# Substitutions in a minibinder against an archaeal Roadblock/LC7 family protein

Target, a Roadblock/LC7 family protein from Archaea: MAAKKIDLLDIVQKIINLDSKMRFAAIIDPKGNIREAIMKTGKTNLKSQKEEEHFCKQVAQRRAMRKEFDRSLGKVRYVHVEREKVSQMVVYAKRNIIYFTMEPEMPINTKIRLITKIKKLTAGL

Starting binder: SEEEEVERIVREVEEKVEKIRAPRTVIPIPKAKSPSEYELAHRRLQELAVDLERRFGAEGWQFNLSVLPGGGMRFNARKSEAAQ

Folding the sequences together gives this model.
């Protein structure tokens, strides 16, 4: 029996469907290249394509910088940046980075619960 | 024109969606020739996804637009396993 290949599109679709207030989800490789990304239906792009690609490169660079302190502080559990137009979150999988956004109005308890679900969905990445 | 090309793409995607038999379908979108064409196509295809979810959502269908490196896009159709 052949091993099943990981279906990144399916994972991103499941992430985006976790809550009606999700906006965008992406799986980003260690170099900052987008492997798969979905904008939730009906949501407007807040960044151009070039801006999104540049931001994802920065996400990877920030992970590398944060890892310098893992020995003394432990691993990062999640990153949360609250902006006026969007809430941004990052979780670090085994090799890949999971970047996702939601409406700022989403309750904080819901945002935290989503992190747990997304970590489970992306554990093998 | 960019508008005419985008409308042709939207029509072709809609026609393909209406013929879908499988529970998951991915429709690749021709790469935009300019940033303005990309933005127009992205907007129009998002509008199509909204319209299609309105038309077929009760049957469990979801539609969304994937973003790819280098300005690529894919239009995704998926029927939920738990649809009512």
């Amino acid at each position: 029996m052949a091993a099943k290949k990981i279906d990144l599109l399916d994972i991103v679709q499941k992430i985006i469907n976790l809550d009606s207030k999700m906006r965008f989800a992406a799986i980003i490789d260690p170099k900052g290249n987008i492997r798969e990304a979905i904008m939730k239906t009906g949501k407007t792009n807040l960044k151009s394509q070039k801006e999104e690609e540049h931001f994802c490169k920065q996400v990877a660079q920030r992970r590398a910088m944060r890892k310098e302190f893992d020995r003394s502080l432990g691993k990062v559990r999640y990153v949360h940046v609250e902006r006026e137009k969007v809430s941004q979150m990052v979780v670090y999988a085994k090799r890949n980075i999971i970047y996702f956004t939601m409406e700022p109005e989403m309750p904080i308890n819901t945002k935290i619960r989503l992190i747990t679900k997304i970590k489970k969905l992306t554990a093998g990445l | 024109s960019e508008e005419e090309e985008v409308e042709r793409i939207v029509r072709e995607v809609e026609e393909k969606v209406e013929k879908i038999r499988a529970p998951r379908t991915v429709i690749p979108i021709p790469k935009a020739k300019s940033p303005s064409e990309y933005e127009l196509a992205h907007r129009r295809l998002q509008e199509l996804a909204v319209d299609l979810e309105r038309r077929f959502g009760a049957e469990g269908w979801q539609f969304n637009l994937s973003v790819l490196p280098g300005g690529g896009m894919r239009f995704n159709a998926r029927k939920s396993e738990a649809a009512q």

All structures and binding outcomes here are computed estimates, and none has been measured.

1. A58P/V67F is predicted to leave binding about the same. In the binder's second strand, F67 keeps valine's backbone pairing with target A37 and adds side-chain contact with target F24, A37 and Q49. Position 58, in the second helix, stays clear of the target as either residue. The added contact brings no evident net gain, and the starting binder remains the best design so far.

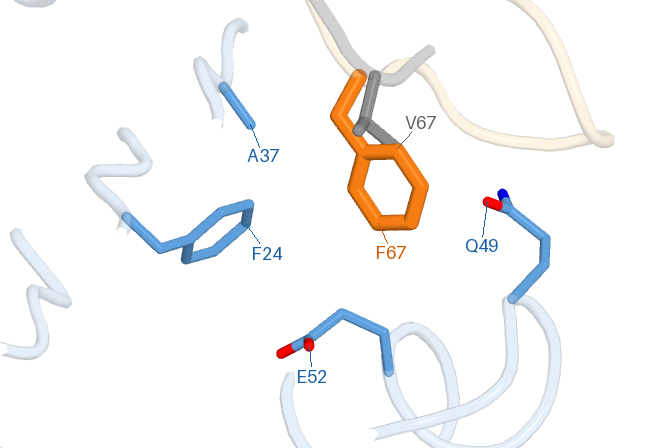
V67F beside target F24, A37, Q49 and E52, with the old side chain gray, the new one orange and target residues blue. The close-ups each come from a single predicted structure, whose polar contacts are dashed; some don't hold up in repeat predictions, and the text doesn't count them.

2. With G71E/R74E, computed binding goes down. Binder G71 lies in a loop grazing target Q49 and E53, while R74, in the third strand, forms a salt bridge with target E36. The altered binder cannot be placed reliably, so its contacts are unknown. Repulsion is a plausible cause, since both new glutamates would face acidic residues.

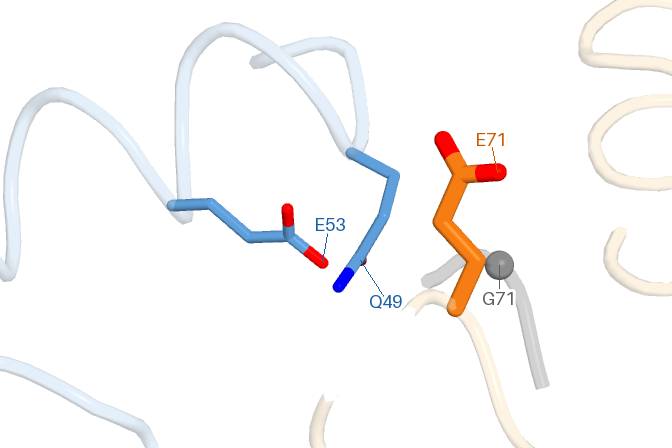
G71E with target Q49 and E53.

3. V26L/Q46L is predicted to weaken binding. Binder V26, in the first strand, only brushes target L9, and Q46, in the second helix, sits loosely beside target residues M39 to K43. The candidate has no dependable bound structure. Leucine at 46 could not hydrogen-bond to that stretch through its side chain, but either substitution may be responsible.

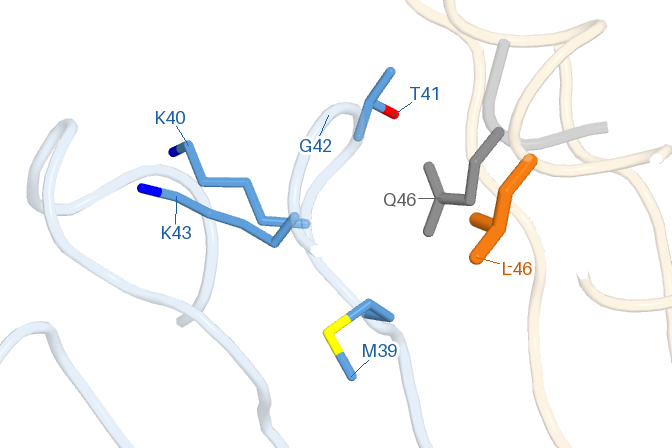
Q46L with target M39, K40, T41, G42 and K43.

4. P35E/V67P is predicted to improve binding greatly. Binder P67 gives up the backbone pairing with target A37 and rests its ring against F24 and A37. E35, in the second helix, comes just within reach of target S48, where proline had no lasting contact. Binder Q46 now lies against target T41 and hydrogen-bonds to the K40 and K43 backbone, although hydrogen bonds from binder S66 to target E36 and binder R78 to target Q13 disappear. The pair may seat the binder better as a whole, and both substitutions are carried forward.

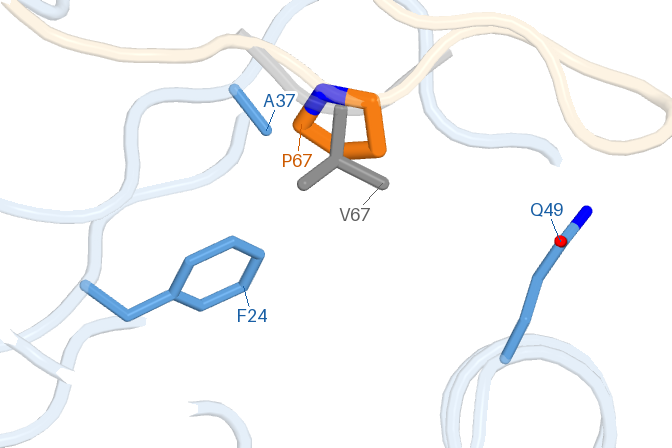
V67P with target F24, A37 and Q49.

5. Computed binding falls sharply with E35R/E53M. The binder's E53, in the second helix, lies against target T41 and hydrogen-bonds to it, whereas methionine hardly reaches it. R35 skims target S48 much as glutamate does, and binder P67 loses target F24. New hydrogen bonds elsewhere do not compensate. The lost bond to T41 may matter, as may the charge reversal at 35.

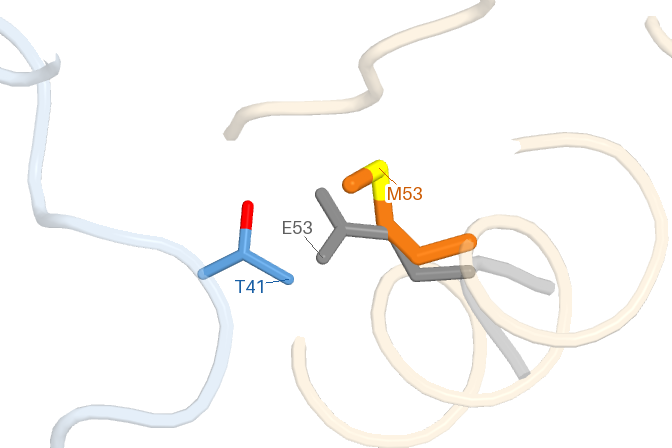
E53M with target T41.

6. N64Q/P67F is predicted to impair binding. In the binder's second strand, the longer Q64 still meets target I38 but loses asparagine's hydrogen bond to Q13. F67 restores backbone pairing with target A37 and contacts A37, I38 and M39, leaving F24. Binder Q46 and E53 both loosen their hold on target T41, suggesting that these larger side chains disturb the surrounding fit.

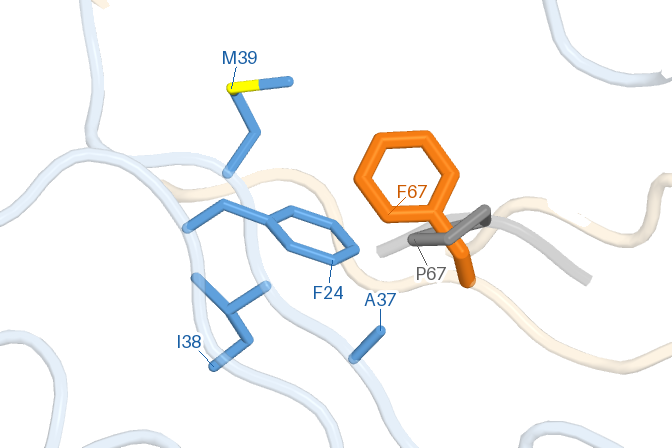
P67F with target F24, A37, I38 and M39.

7. For R24K/E53L, computed binding goes down. Lysine at 24, in the binder's first strand, preserves the salt bridge with target D7. Leucine at 53 can no longer hydrogen-bond to target T41 and loses contact altogether, while binder R78 slips off target Q13. As in candidate 5, a nonpolar residue at 53 accompanies a poorer result, which points to a role for the T41 bond.

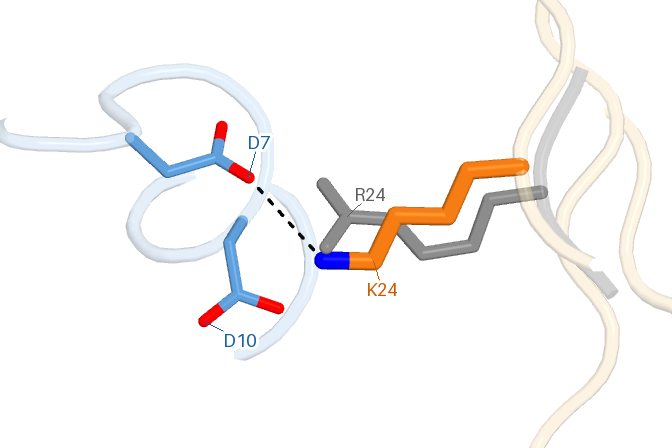
R24K with target D7 and D10.

8. R24D/L68Q is predicted to weaken binding. Binder D24 loses the salt bridge with target D7 and brings a negative charge to an acidic patch. Q68, in the second strand, gains a backbone hydrogen bond to target Q49, but binder P67 and R78 lose their packing against target F24 and Q13, respectively. The charge reversal is a likely contributor.

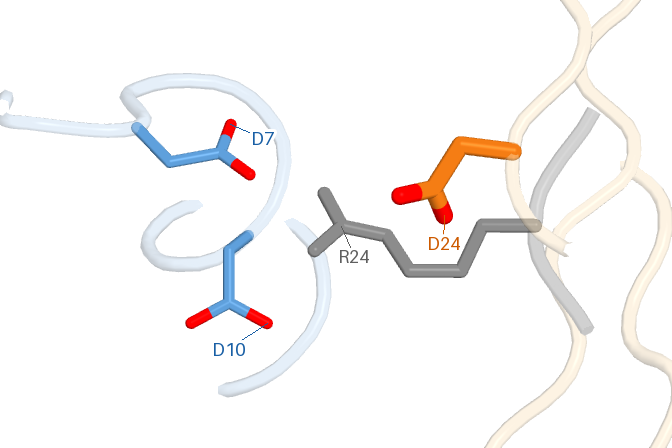
R24D with target D7 and D10.

9. Predicted binding declines with R24Q/Y38F. Neutral Q24 does not keep the salt bridge to target D7. In the binder's second helix, F38 lies against target Q49 just as tyrosine does. Hydrogen bonds appear from binder H42 to target N45 and from the binder L68 backbone to Q49, so the missing charge at 24 is the clearest visible loss.

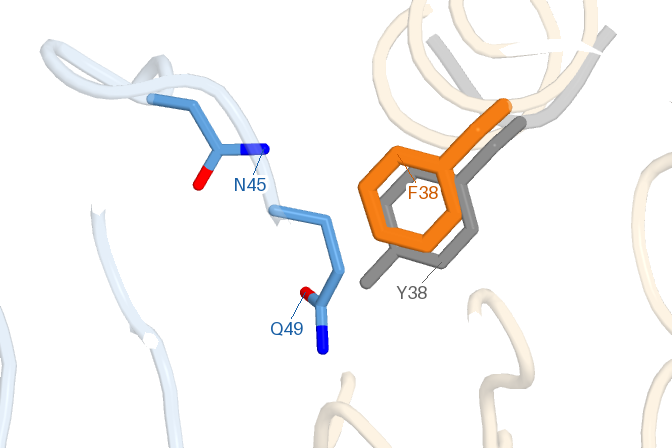
Y38F with target N45 and Q49.

10. P69G/G70K is predicted to strengthen binding. At the end of the binder's second strand, G69 lightly meets the target where proline does not, and K70, in the following loop, hydrogen-bonds through its backbone to target E53. Binder E35 gains contact with target K50, N64 bonds to target T41, and P67 trades target A37 for M39, though Q46 packs less closely against T41. Glycine may let the turn adjust, and lysine may suit the nearby negative charge. This becomes the best design so far.

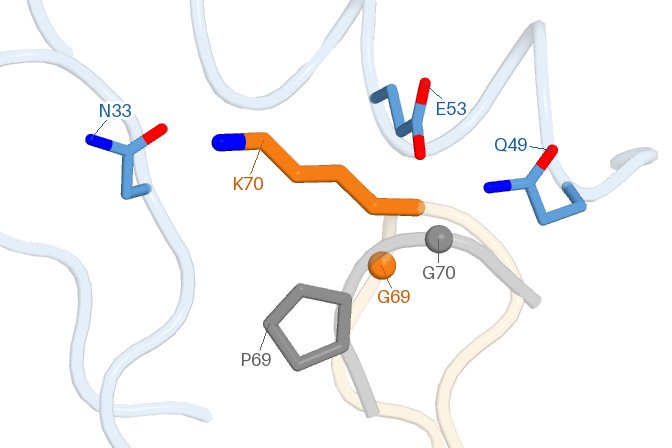
P69G and G70K with target N33, Q49 and E53.

11. F63S/S66L is predicted to impair binding severely. Both positions lie in the binder's second strand, where the F63 backbone hydrogen-bonds to target T41 and S66 bonds to the target A37 backbone. No trustworthy complex emerges. Removing the aromatic ring might undermine the strand's support, and leucine lacks serine's hydroxyl, but these effects cannot be separated.

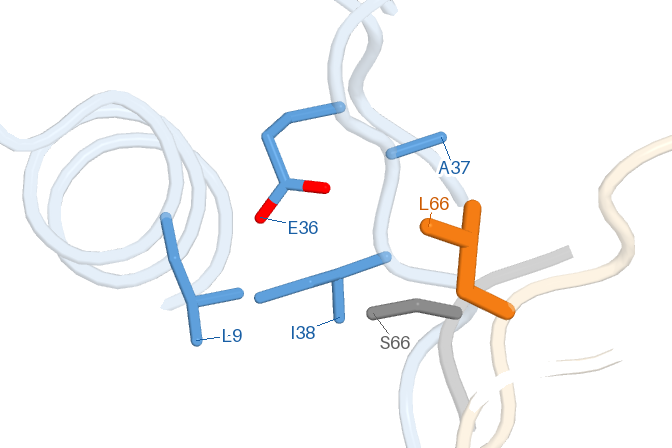
S66L with target L9, E36, A37 and I38.

12. Computed binding drops steeply with Q46I/N64E. Binder Q46 hydrogen-bonds to the backbone of target K40 and G42, while isoleucine merely skirts the loop. E64 retains target Q13 and I38 but loses the hydrogen bond to T41. Binder V50 also leaves T41, and P67 leaves M39. Both substitutions remove polar links to the same target loop, which probably explains much of the decline.

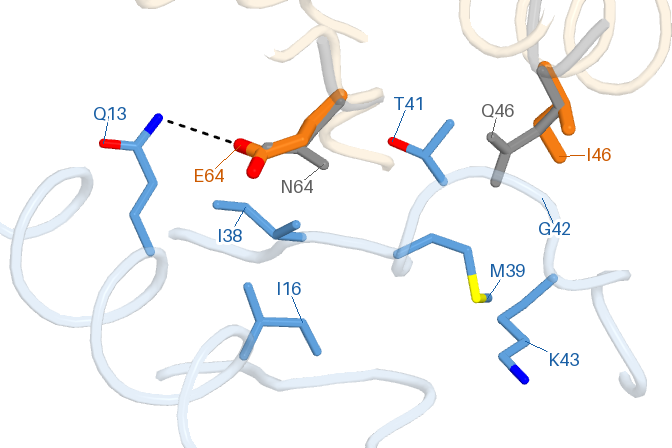
Q46I and N64E with target Q13, I16, I38, M39, T41, G42 and K43.

13. E35Q/R78H is predicted to weaken binding. Binder Q35 only grazes target S48 to K50, where glutamate sits against the positively charged K50. In the third strand, the shorter H78 keeps neither arginine's salt bridge with target D10 nor its contact with Q13. Each substitution loosens a different end of the interface, so either could contribute.

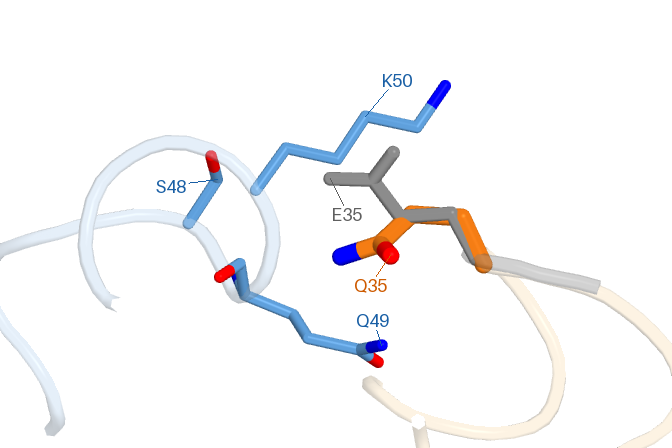
E35Q with target S48, Q49 and K50.

14. With G69Y/G71F, computed binding goes down. Binder Y69 hydrogen-bonds to the target G32 backbone and lies against N33, I34 and E53, while F71 contacts and backbone-bonds to target Q49. However, the links from binder E35, N64 and P67 to target K50, T41 and M39, respectively, are lost. Despite their new contacts, the rings may shift the binder or strain a turn that suits glycine.

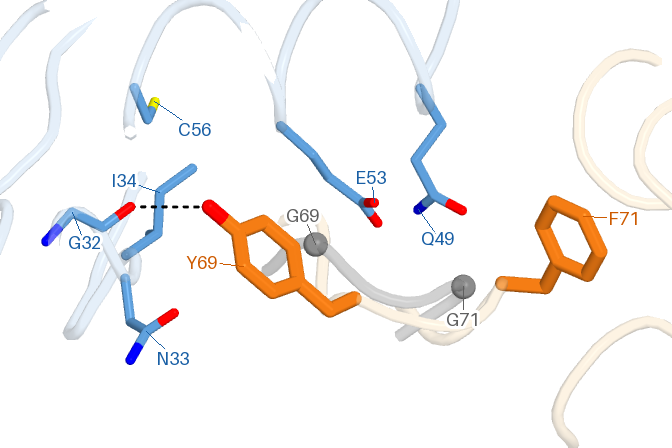
G69Y and G71F with target G32, N33, I34, Q49, E53 and C56.

15. H42F/R78F is predicted to improve binding. In the binder's second helix, F42 extends histidine's contact with target N45 to M39 and T44. F78 gives up the D10 salt bridge and covers target L9, Q13 and I38. Binder R24 gains target L9, E35 moves from target K50 to hydrogen-bond with Q49, and Q46 regains T41 as V50 and N64 release it. Burying nonpolar surface likely outweighs the losses, though neither ring is tested alone. Both substitutions are kept.

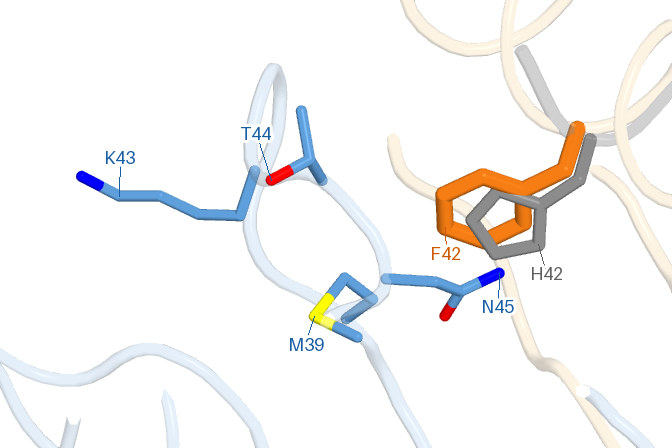
H42F with target M39, K43, T44 and N45.

16. E35Y/F78A is predicted to impair binding. Binder Y35 rests against target Q49 and K50 without glutamate's hydrogen bonds to Q49. A78 is too short to reach target L9, Q13 or I38, and binder Q46 packs less well against the target loop. A new salt bridge between binder R24 and target D10 does not offset this, consistent with a useful role for the ring at 78.

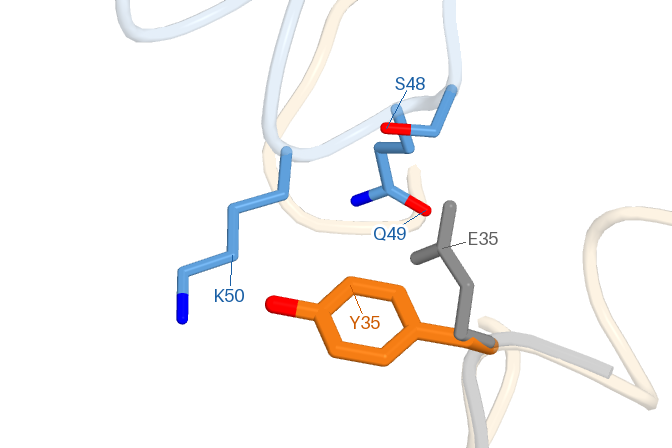
E35Y with target S48, Q49 and K50.

17. Computed binding decreases with E35K/F63P. Binder K35 loses the hydrogen bonds to target Q49 and finds no other partner, perhaps because target K50 repels it. P63 keeps the backbone bond to target T41, but binder Q46 and E53 each lose an interaction with that residue. Proline may distort the strand, adding to any cost of the charge reversal.

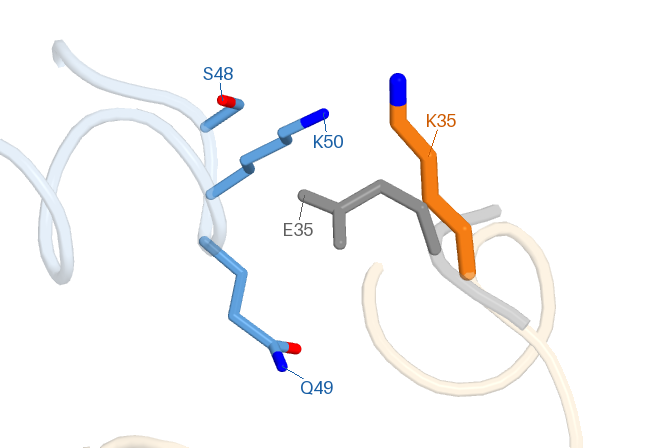
E35K with target S48, Q49 and K50.

18. L65F/S66L is predicted to weaken binding. In the binder's second strand, F65 preserves backbone pairing with target M39. L66 exchanges serine's hydrogen bonds to target E36 and the A37 backbone for nonpolar contact with L9 and I38. Binder N64 and N76 gain hydrogen bonds, while E35 and Q46 lose some. Together with candidate 11, this suggests that position 66 suits a small polar residue.

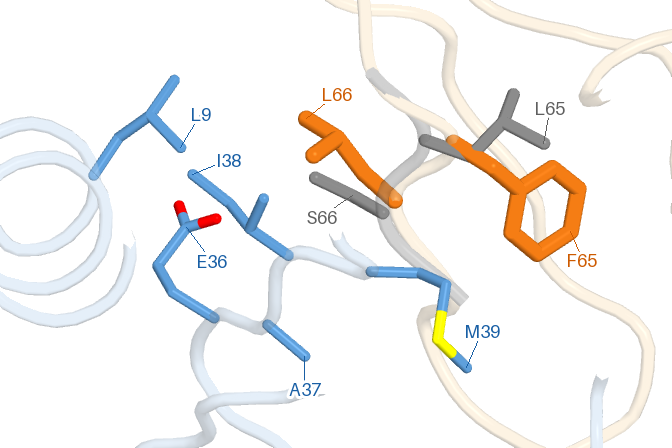
L65F and S66L with target L9, E36, A37, I38 and M39.

The best design overall is candidate 15, carrying P35E/H42F/V67P/P69G/G70K/R78F. Its modelled interface is confident, and it is predicted to bind far better than the starting binder.

Final binder: SEEEEVERIVREVEEKVEKIRAPRTVIPIPKAKSESEYELAFRRLQELAVDLERRFGAEGWQFNLSPLGKGGMRFNAFKSEAAQ

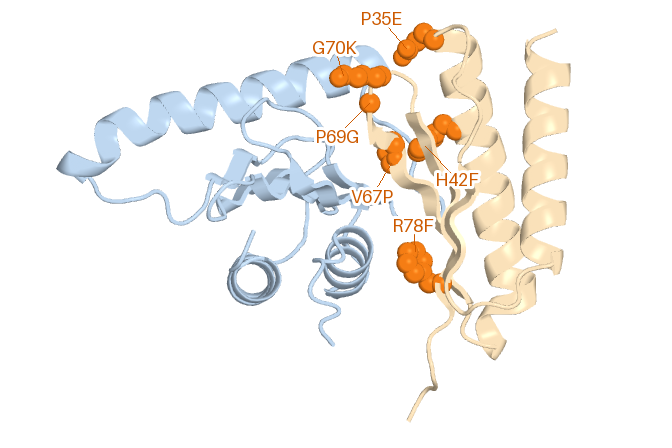
The final complex, with the target pale blue, the binder pale orange and side chains that differ from the start as orange spheres.

Because substitutions come in pairs, preferences at single positions remain inferences. The predictions favor a binder strand laid along target E36 to M39, with L65 pairing to the M39 backbone, small polar residues at 64 and 66, and proline at 67 against target F24, A37 and M39. They favor aromatic rings at binder 42, over target M39, T44 and N45, and at binder 78, over target L9, Q13 and I38.

The target loop around T41 appears to want hydrogen-bonding partners, supplied by binder Q46, E53 and the F63 backbone. Target D7 and E36 pair with positive side chains at binder 24 and 74. Near target Q49, K50 and E53, the predictions favor glutamate at binder 35 and a turn of G69, K70 and G71.

The changes to avoid, on these predictions, are nonpolar residues at binder 46, 53 or 66, loss of the charges at 24, 35 or 74, serine or proline at 63, longer side chains at 64, and bulky rings in the turn. Added contact seems to help only when the hydrogen bonds to the target's strand and loop largely survive.